Student: The target is a bacterial four helix bundle protein: MRSATSIGANANEASAAQTKKDFIAKMAISSKEARETHYWLRLLQKSQLVPLDYNDYILQIEELIRIITAIVKTSQNNLKR

The starting antibody Fv, with its heavy chain (HC) and light chain (LC) each numbered sequentially, is: VH: QVQLQESGPGLVKPSETLSLTCTVSGFTDIFDMDHWVRQAPGKGLEWLGVILSAGGTLYNTPFTSRLTISVDTSKNQFSLKLSSVTAADTAVYYCARSNAGYFDHWGQGTLVTVSS VL: EIVLTQSPDFQSVTPKEKVTITCRASQSVSSILHWYQQKPDQSPKLLIKHATTLQSGIPSRFSGSGSGTDFTLTINSLEAEDAATYYCQQRGGLPYTFGQGTKLEIK

Tutor: Every structure and binding outcome here is a computational prediction, and none is a laboratory measurement.

Student: What happens with HC Leu52 to Arg, in CDR-H2?

Tutor: It is predicted to be tolerated, without a gain, so the start remains the working design. Leucine rests against target Leu64, Ile67 and Ile71, whereas arginine only grazes a wider, nonpolar patch. HC Leu58 picks up target Ile67 and Ile71, which may compensate.

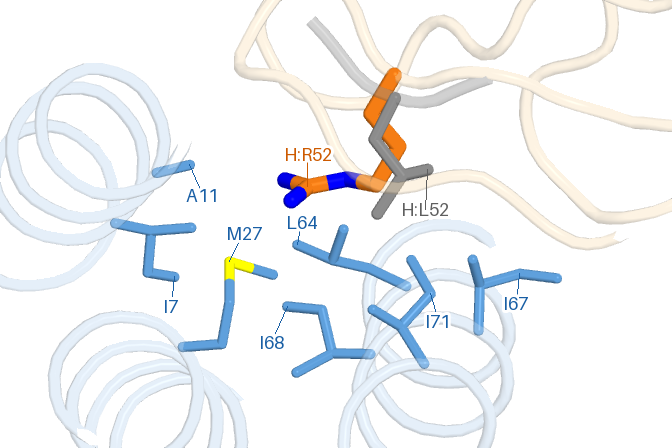
HC Leu52 to Arg near target Leu64, Ile67 and Ile71, overlaid with the old side chain gray, the new one orange and target residues blue. These views use one predicted model apiece and draw its polar contacts as dashes; the discussion ignores those that don't recur across predictions.

Student: And HC Gly55 to Arg, in the same loop?

Tutor: Computed binding holds level, so glycine stays. It has no steady partner here, while arginine reaches target Ser15. Touching that small polar residue apparently adds little.

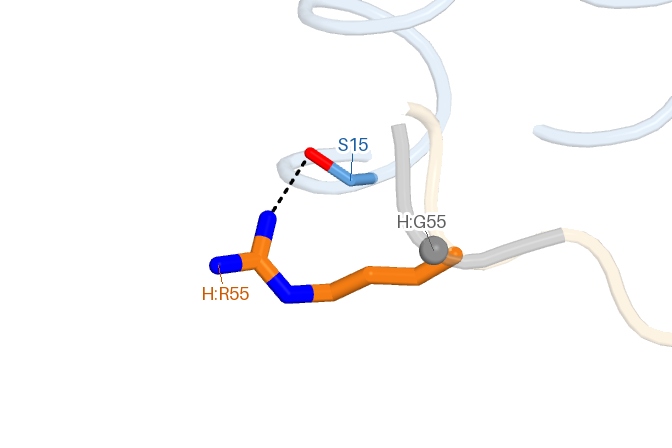
HC Gly55 to Arg, overlaid beside target Ser15.

Student: What about HC Met33 to Ile, in CDR-H1?

Tutor: This mutant is predicted to bind better and becomes the working design. Both side chains lie against target Glu63, Leu64 and Ile67, but the shorter, branched isoleucine may seat the loops more snugly. HC Ser98 and the HC Ala100 backbone gain hydrogen bonds to target Glu63, although LC Arg91 loses its salt bridge there.

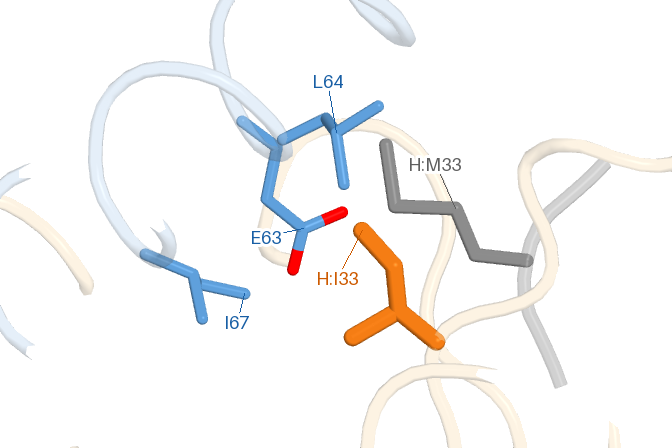
HC Met33 to Ile with target Glu63, Leu64 and Ile67.

Student: How does HC Leu52 to Tyr fare?

Tutor: It comes out behind in the prediction. Leucine fits against target Leu64, Ile67 and Ile71, but the mutant cannot be placed reliably, so its contacts are unknown. A rigid ring may be harder to accommodate than flexible arginine.

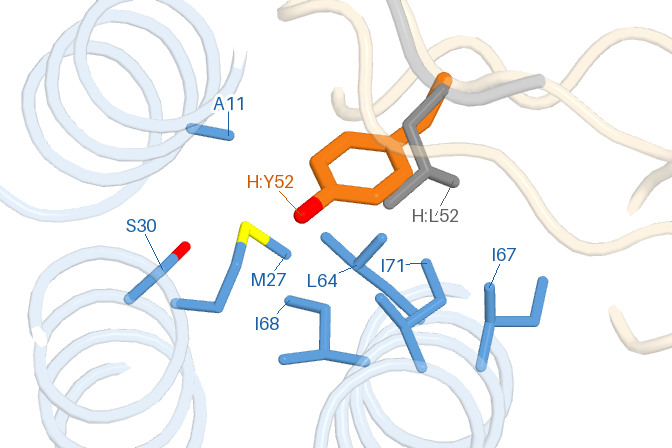
HC Leu52 to Tyr among target Met27, Leu64, Ile67 and Ile71.

Student: What does HC Gly56 to Val do in CDR-H2?

Tutor: Computed binding goes down, and glycine is kept. It just brushes target Ile71, and the valine mutant has no dependable structure to compare. Perhaps this turn needs glycine's small size or backbone freedom.

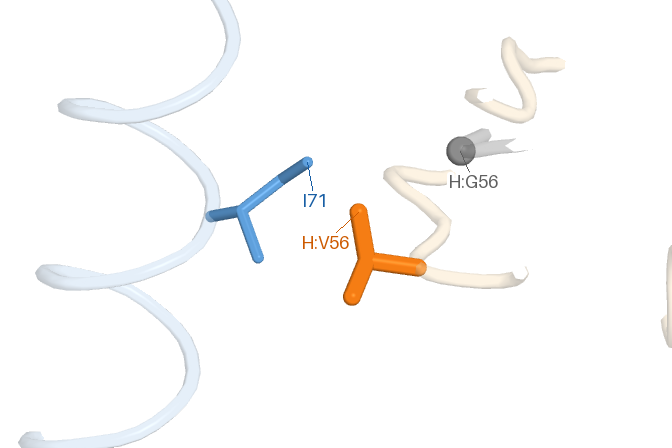
HC Gly56 to Val beside target Ile71.

Student: And LC Leu94 to Gln, in CDR-L3?

Tutor: The prediction is essentially unchanged, so leucine stays. Either residue only skims target Arg66 and Ala70, suggesting an edge position that accepts a polar side chain.

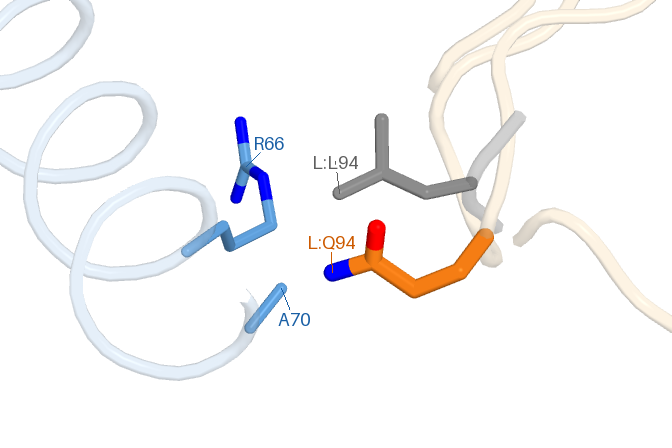
LC Leu94 to Gln near target Arg66 and Ala70.

Student: What about HC Gly55 to Pro?

Tutor: That edit is predicted to be damaging. Glycine now lightly touches target Ser15, while proline leaves the binding arrangement uncertain. Since arginine is tolerated here, proline's constrained backbone is a likelier cause than its bulk.

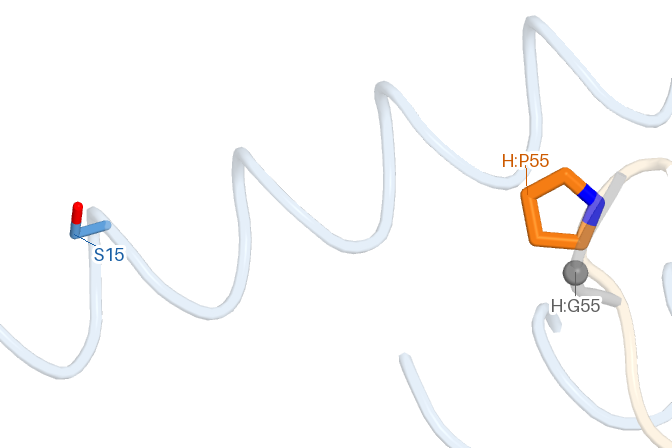
HC Gly55 to Pro beside target Ser15.

Student: How does HC Ile33 to Leu compare?

Tutor: It is predicted to bind worse, so isoleucine stays. Close packing against target Glu63, Leu64 and Ile67 fades to glancing contact, and HC Leu52 loses target Leu64. These side chains are isomers, so shape seems to matter beyond hydrophobicity.

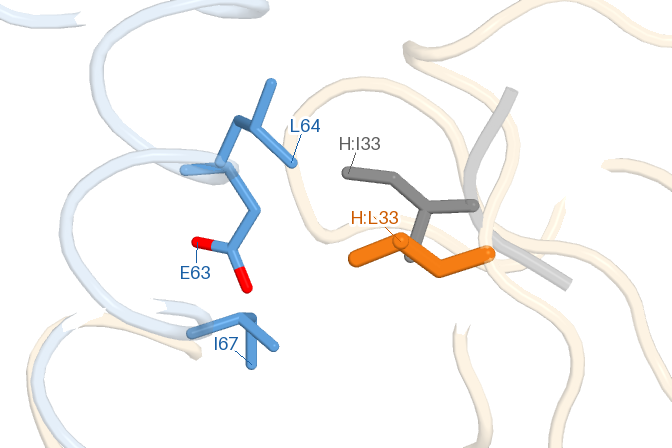
HC Ile33 to Leu with target Glu63, Leu64 and Ile67.

Student: And HC Ile33 to Asn?

Tutor: Computed binding goes down sharply, and the edit is dropped. No trustworthy model of the complex emerges, but a polar amide is probably a poor substitute for isoleucine against nonpolar target Leu64 and Ile67.

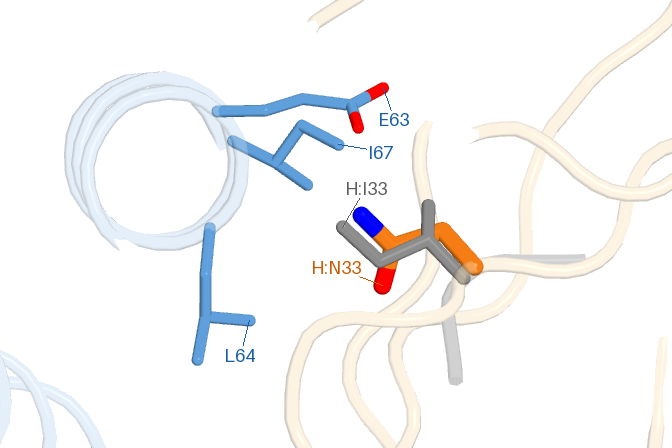
HC Ile33 to Asn, laid onto the working design's pose, with target Glu63, Leu64 and Ile67.

Student: What if HC Leu52 to Phe comes with HC Thr57 to Ser, both in CDR-H2?

Tutor: The pair is predicted to diminish binding and is set aside. Leucine covers the target's hydrophobic patch and threonine grazes target Ile71, but the new contacts are unresolved. The outcome echoes tyrosine at HC position 52, though this mutant cannot separate the edits.

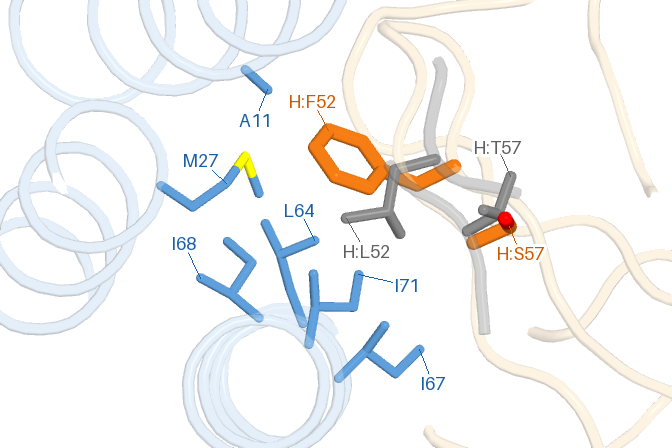
HC Leu52 to Phe and HC Thr57 to Ser near target Leu64, Ile67 and Ile71.

Student: How about HC Ala54 to Asn in CDR-H2, with HC Asn99 to Lys in CDR-H3?

Tutor: Together they are predicted to boost binding, and both enter the working design. Alanine contacts target Gly8, Ala11, Asn12 and Ser15, whereas asparagine leans on target Met27. At HC position 99, a hydrogen bond to target Gln60 gives way to a salt bridge between the positive lysine and target Asp56. HC Leu52 also gains target Ile68. Neither edit can be credited alone.

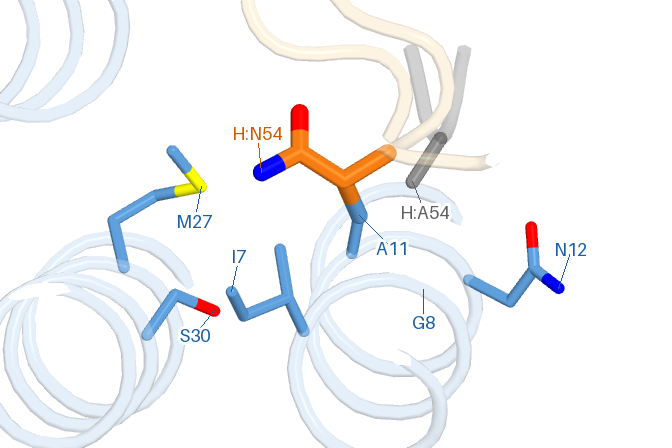
HC Ala54 to Asn among target Gly8, Ala11, Asn12 and Met27.

Student: What of LC His50 to Trp in CDR-L2, with LC Tyr96 to Gly in CDR-L3?

Tutor: The mutant comes out about even in the prediction, and neither edit is kept. Tryptophan presses on target Leu59, which histidine only brushes, but glycine loses tyrosine's hydrogen bond to target Glu63. A gain and a loss may cancel.

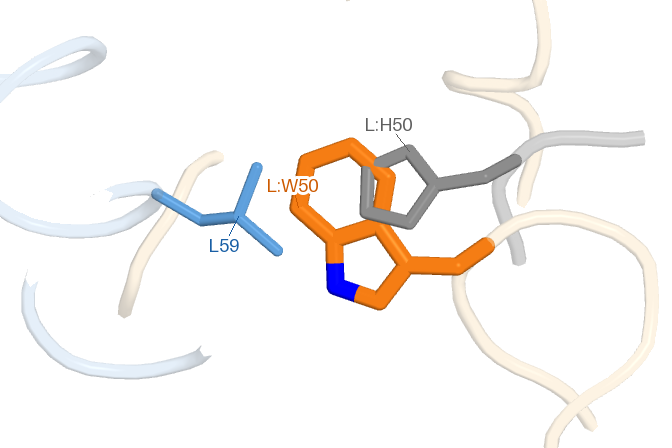
LC His50 to Trp beside target Leu59.

Student: And LC Arg91 to Ser, in CDR-L3?

Tutor: Computed binding goes up, so serine joins the working design. The binder's arginine lies against target Arg66, putting positive charges close together. Serine makes a backbone hydrogen bond with that residue and plausibly relieves the repulsion. LC Leu94 also settles against target Arg66, and HC Lys99 and Ala100 against target Gln60.

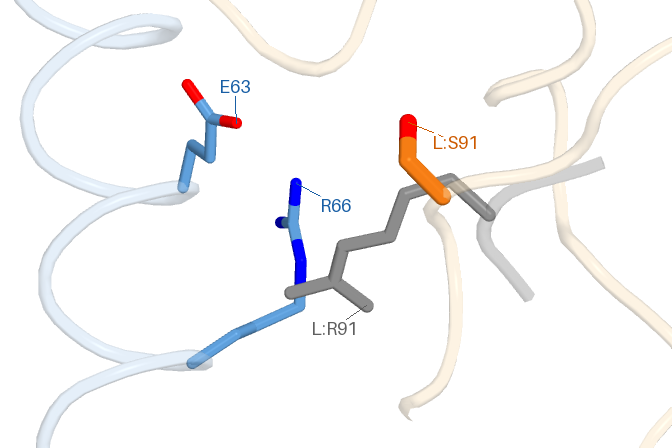
LC Arg91 to Ser with target Glu63 and Arg66.

Student: What does HC Phe31 to Leu do in CDR-H1?

Tutor: It is predicted to be tolerated, with no advantage, so phenylalanine remains. The ring touches target Ile61 and Leu64, while leucine keeps only the latter. The extra reach seems dispensable.

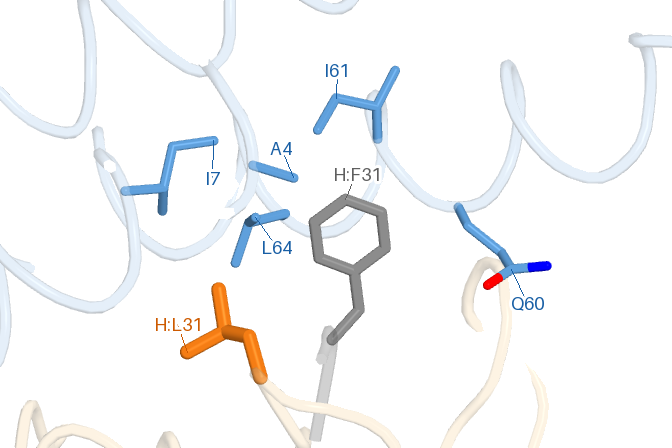
HC Phe31 to Leu near target Gln60, Ile61 and Leu64.

Student: How about HC Ala100 to Glu, in CDR-H3?

Tutor: Computed binding hardly moves, and alanine stays. Glutamate preserves the packing against target Leu59 and Gln60 and the backbone hydrogen bond to target Glu63. Its negative charge approaches target Asp56, with no evident net cost.

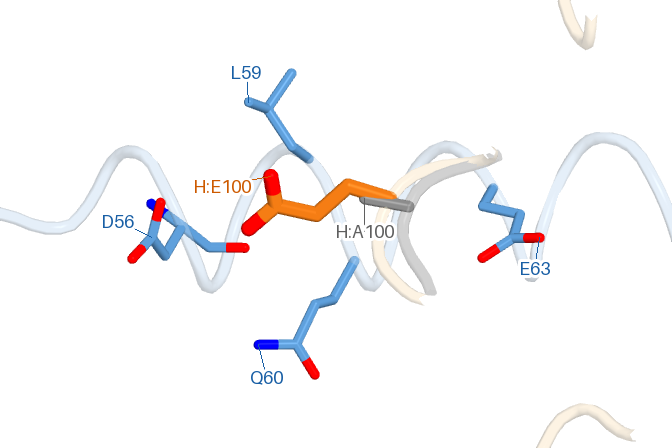
HC Ala100 to Glu with target Asp56, Leu59, Gln60 and Glu63.

Student: What follows from HC Asn54 to Leu with HC Lys99 to Asn?

Tutor: The prediction is a near tie, leaving the working design unchanged. Leucine trades asparagine's contact with target Met27 and backbone hydrogen bond with target Asn12 for packing along target Gly8, Ala11 and Asn12 and a backbone bond to target Ser15. HC Asn99 hydrogen bonds to target Gln60, where lysine simply rests. Lysine thus appears replaceable, at least in this pairing.

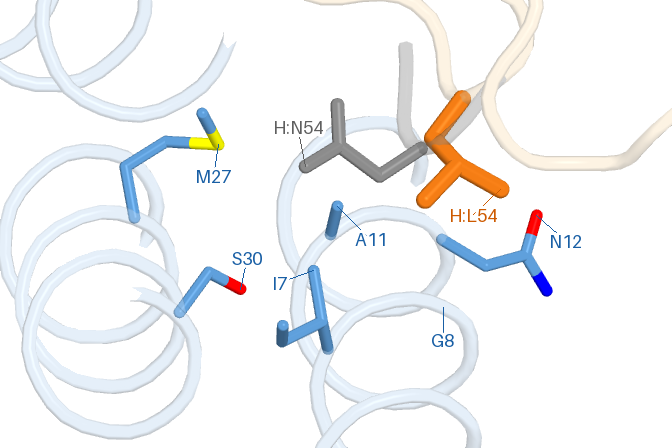
HC Asn54 to Leu among target Gly8, Ala11, Asn12 and Met27.

Student: And HC Phe31 to Ser with HC Thr57 to Ser?

Tutor: This mutant is predicted to bind about as well, and is not carried forward. HC Ser31 keeps target Leu64 but loses target Ile61, and HC Ser57 grazes target Ile71 as threonine does. That tolerance points to HC Phe52 as the likelier problem in the earlier pair.

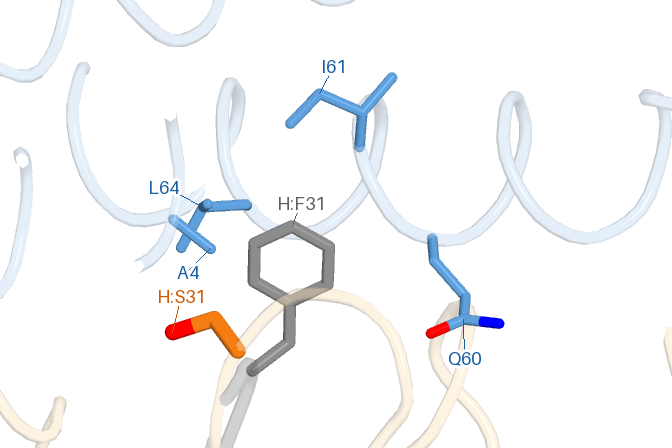
HC Phe31 to Ser near target Gln60, Ile61 and Leu64.

Student: What about HC Ser98 to Tyr, in CDR-H3?

Tutor: It comes out far behind in the prediction. Serine's hydrogen bond to target Glu63 is replaced by packing alone. HC Ala100 also loses its backbone bond there, and HC Ile33 parts from target Glu63 and Leu64. The large ring probably wedges the center of the interface open.

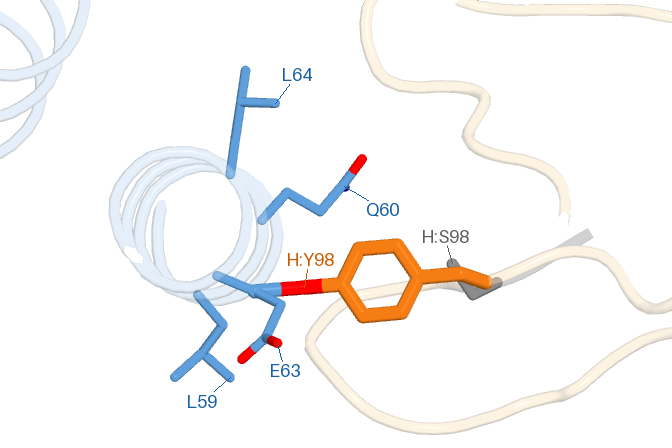
HC Ser98 to Tyr with target Leu59, Gln60, Glu63 and Leu64.

Student: Which design ranks highest overall?

Tutor: The one carrying HC Met33 to Ile, HC Ala54 to Asn, HC Asn99 to Lys and LC Arg91 to Ser. It is predicted to bind far better than the start, with moderate confidence in the modelled interface. Its sequence is: VH: QVQLQESGPGLVKPSETLSLTCTVSGFTDIFDIDHWVRQAPGKGLEWLGVILSNGGTLYNTPFTSRLTISVDTSKNQFSLKLSSVTAADTAVYYCARSKAGYFDHWGQGTLVTVSS VL: EIVLTQSPDFQSVTPKEKVTITCRASQSVSSILHWYQQKPDQSPKLLIKHATTLQSGIPSRFSGSGSGTDFTLTINSLEAEDAATYYCQQSGGLPYTFGQGTKLEIK

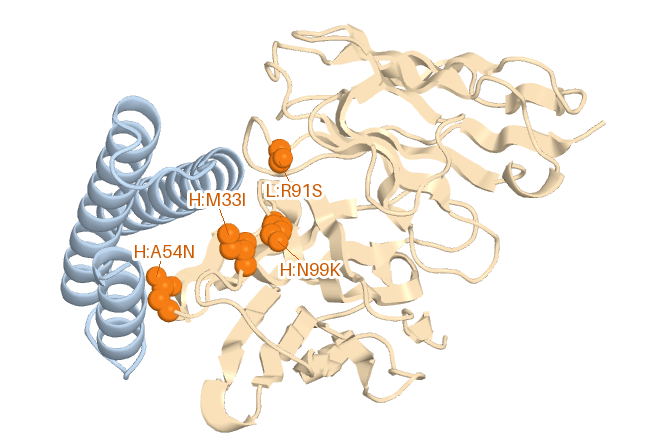
The whole final complex, with the target pale blue, the binder pale orange and side chains that differ from the start as orange spheres.

Student: So what does this target want from a binder?

Tutor: The predictions favor aliphatic side chains against target Leu64, Ile67 and Ile71, especially isoleucine at HC position 33, supported by HC Leu52. Beside that patch, they favor hydrogen bonds to target Glu63 from the small HC Ser98, the backbone of HC Ala100 and Gly101, and perhaps LC Tyr96. Near target Arg66, neutral LC Ser91 is preferred to arginine. HC Asn54 and Lys99 are favored as a pair, though leucine with asparagine does comparably, while HC positions 31 and 100 and LC position 94 look permissive.

The predictions argue against leucine or asparagine at HC position 33, aromatic rings at HC positions 52 and 98, proline at HC position 55 and valine at HC position 56.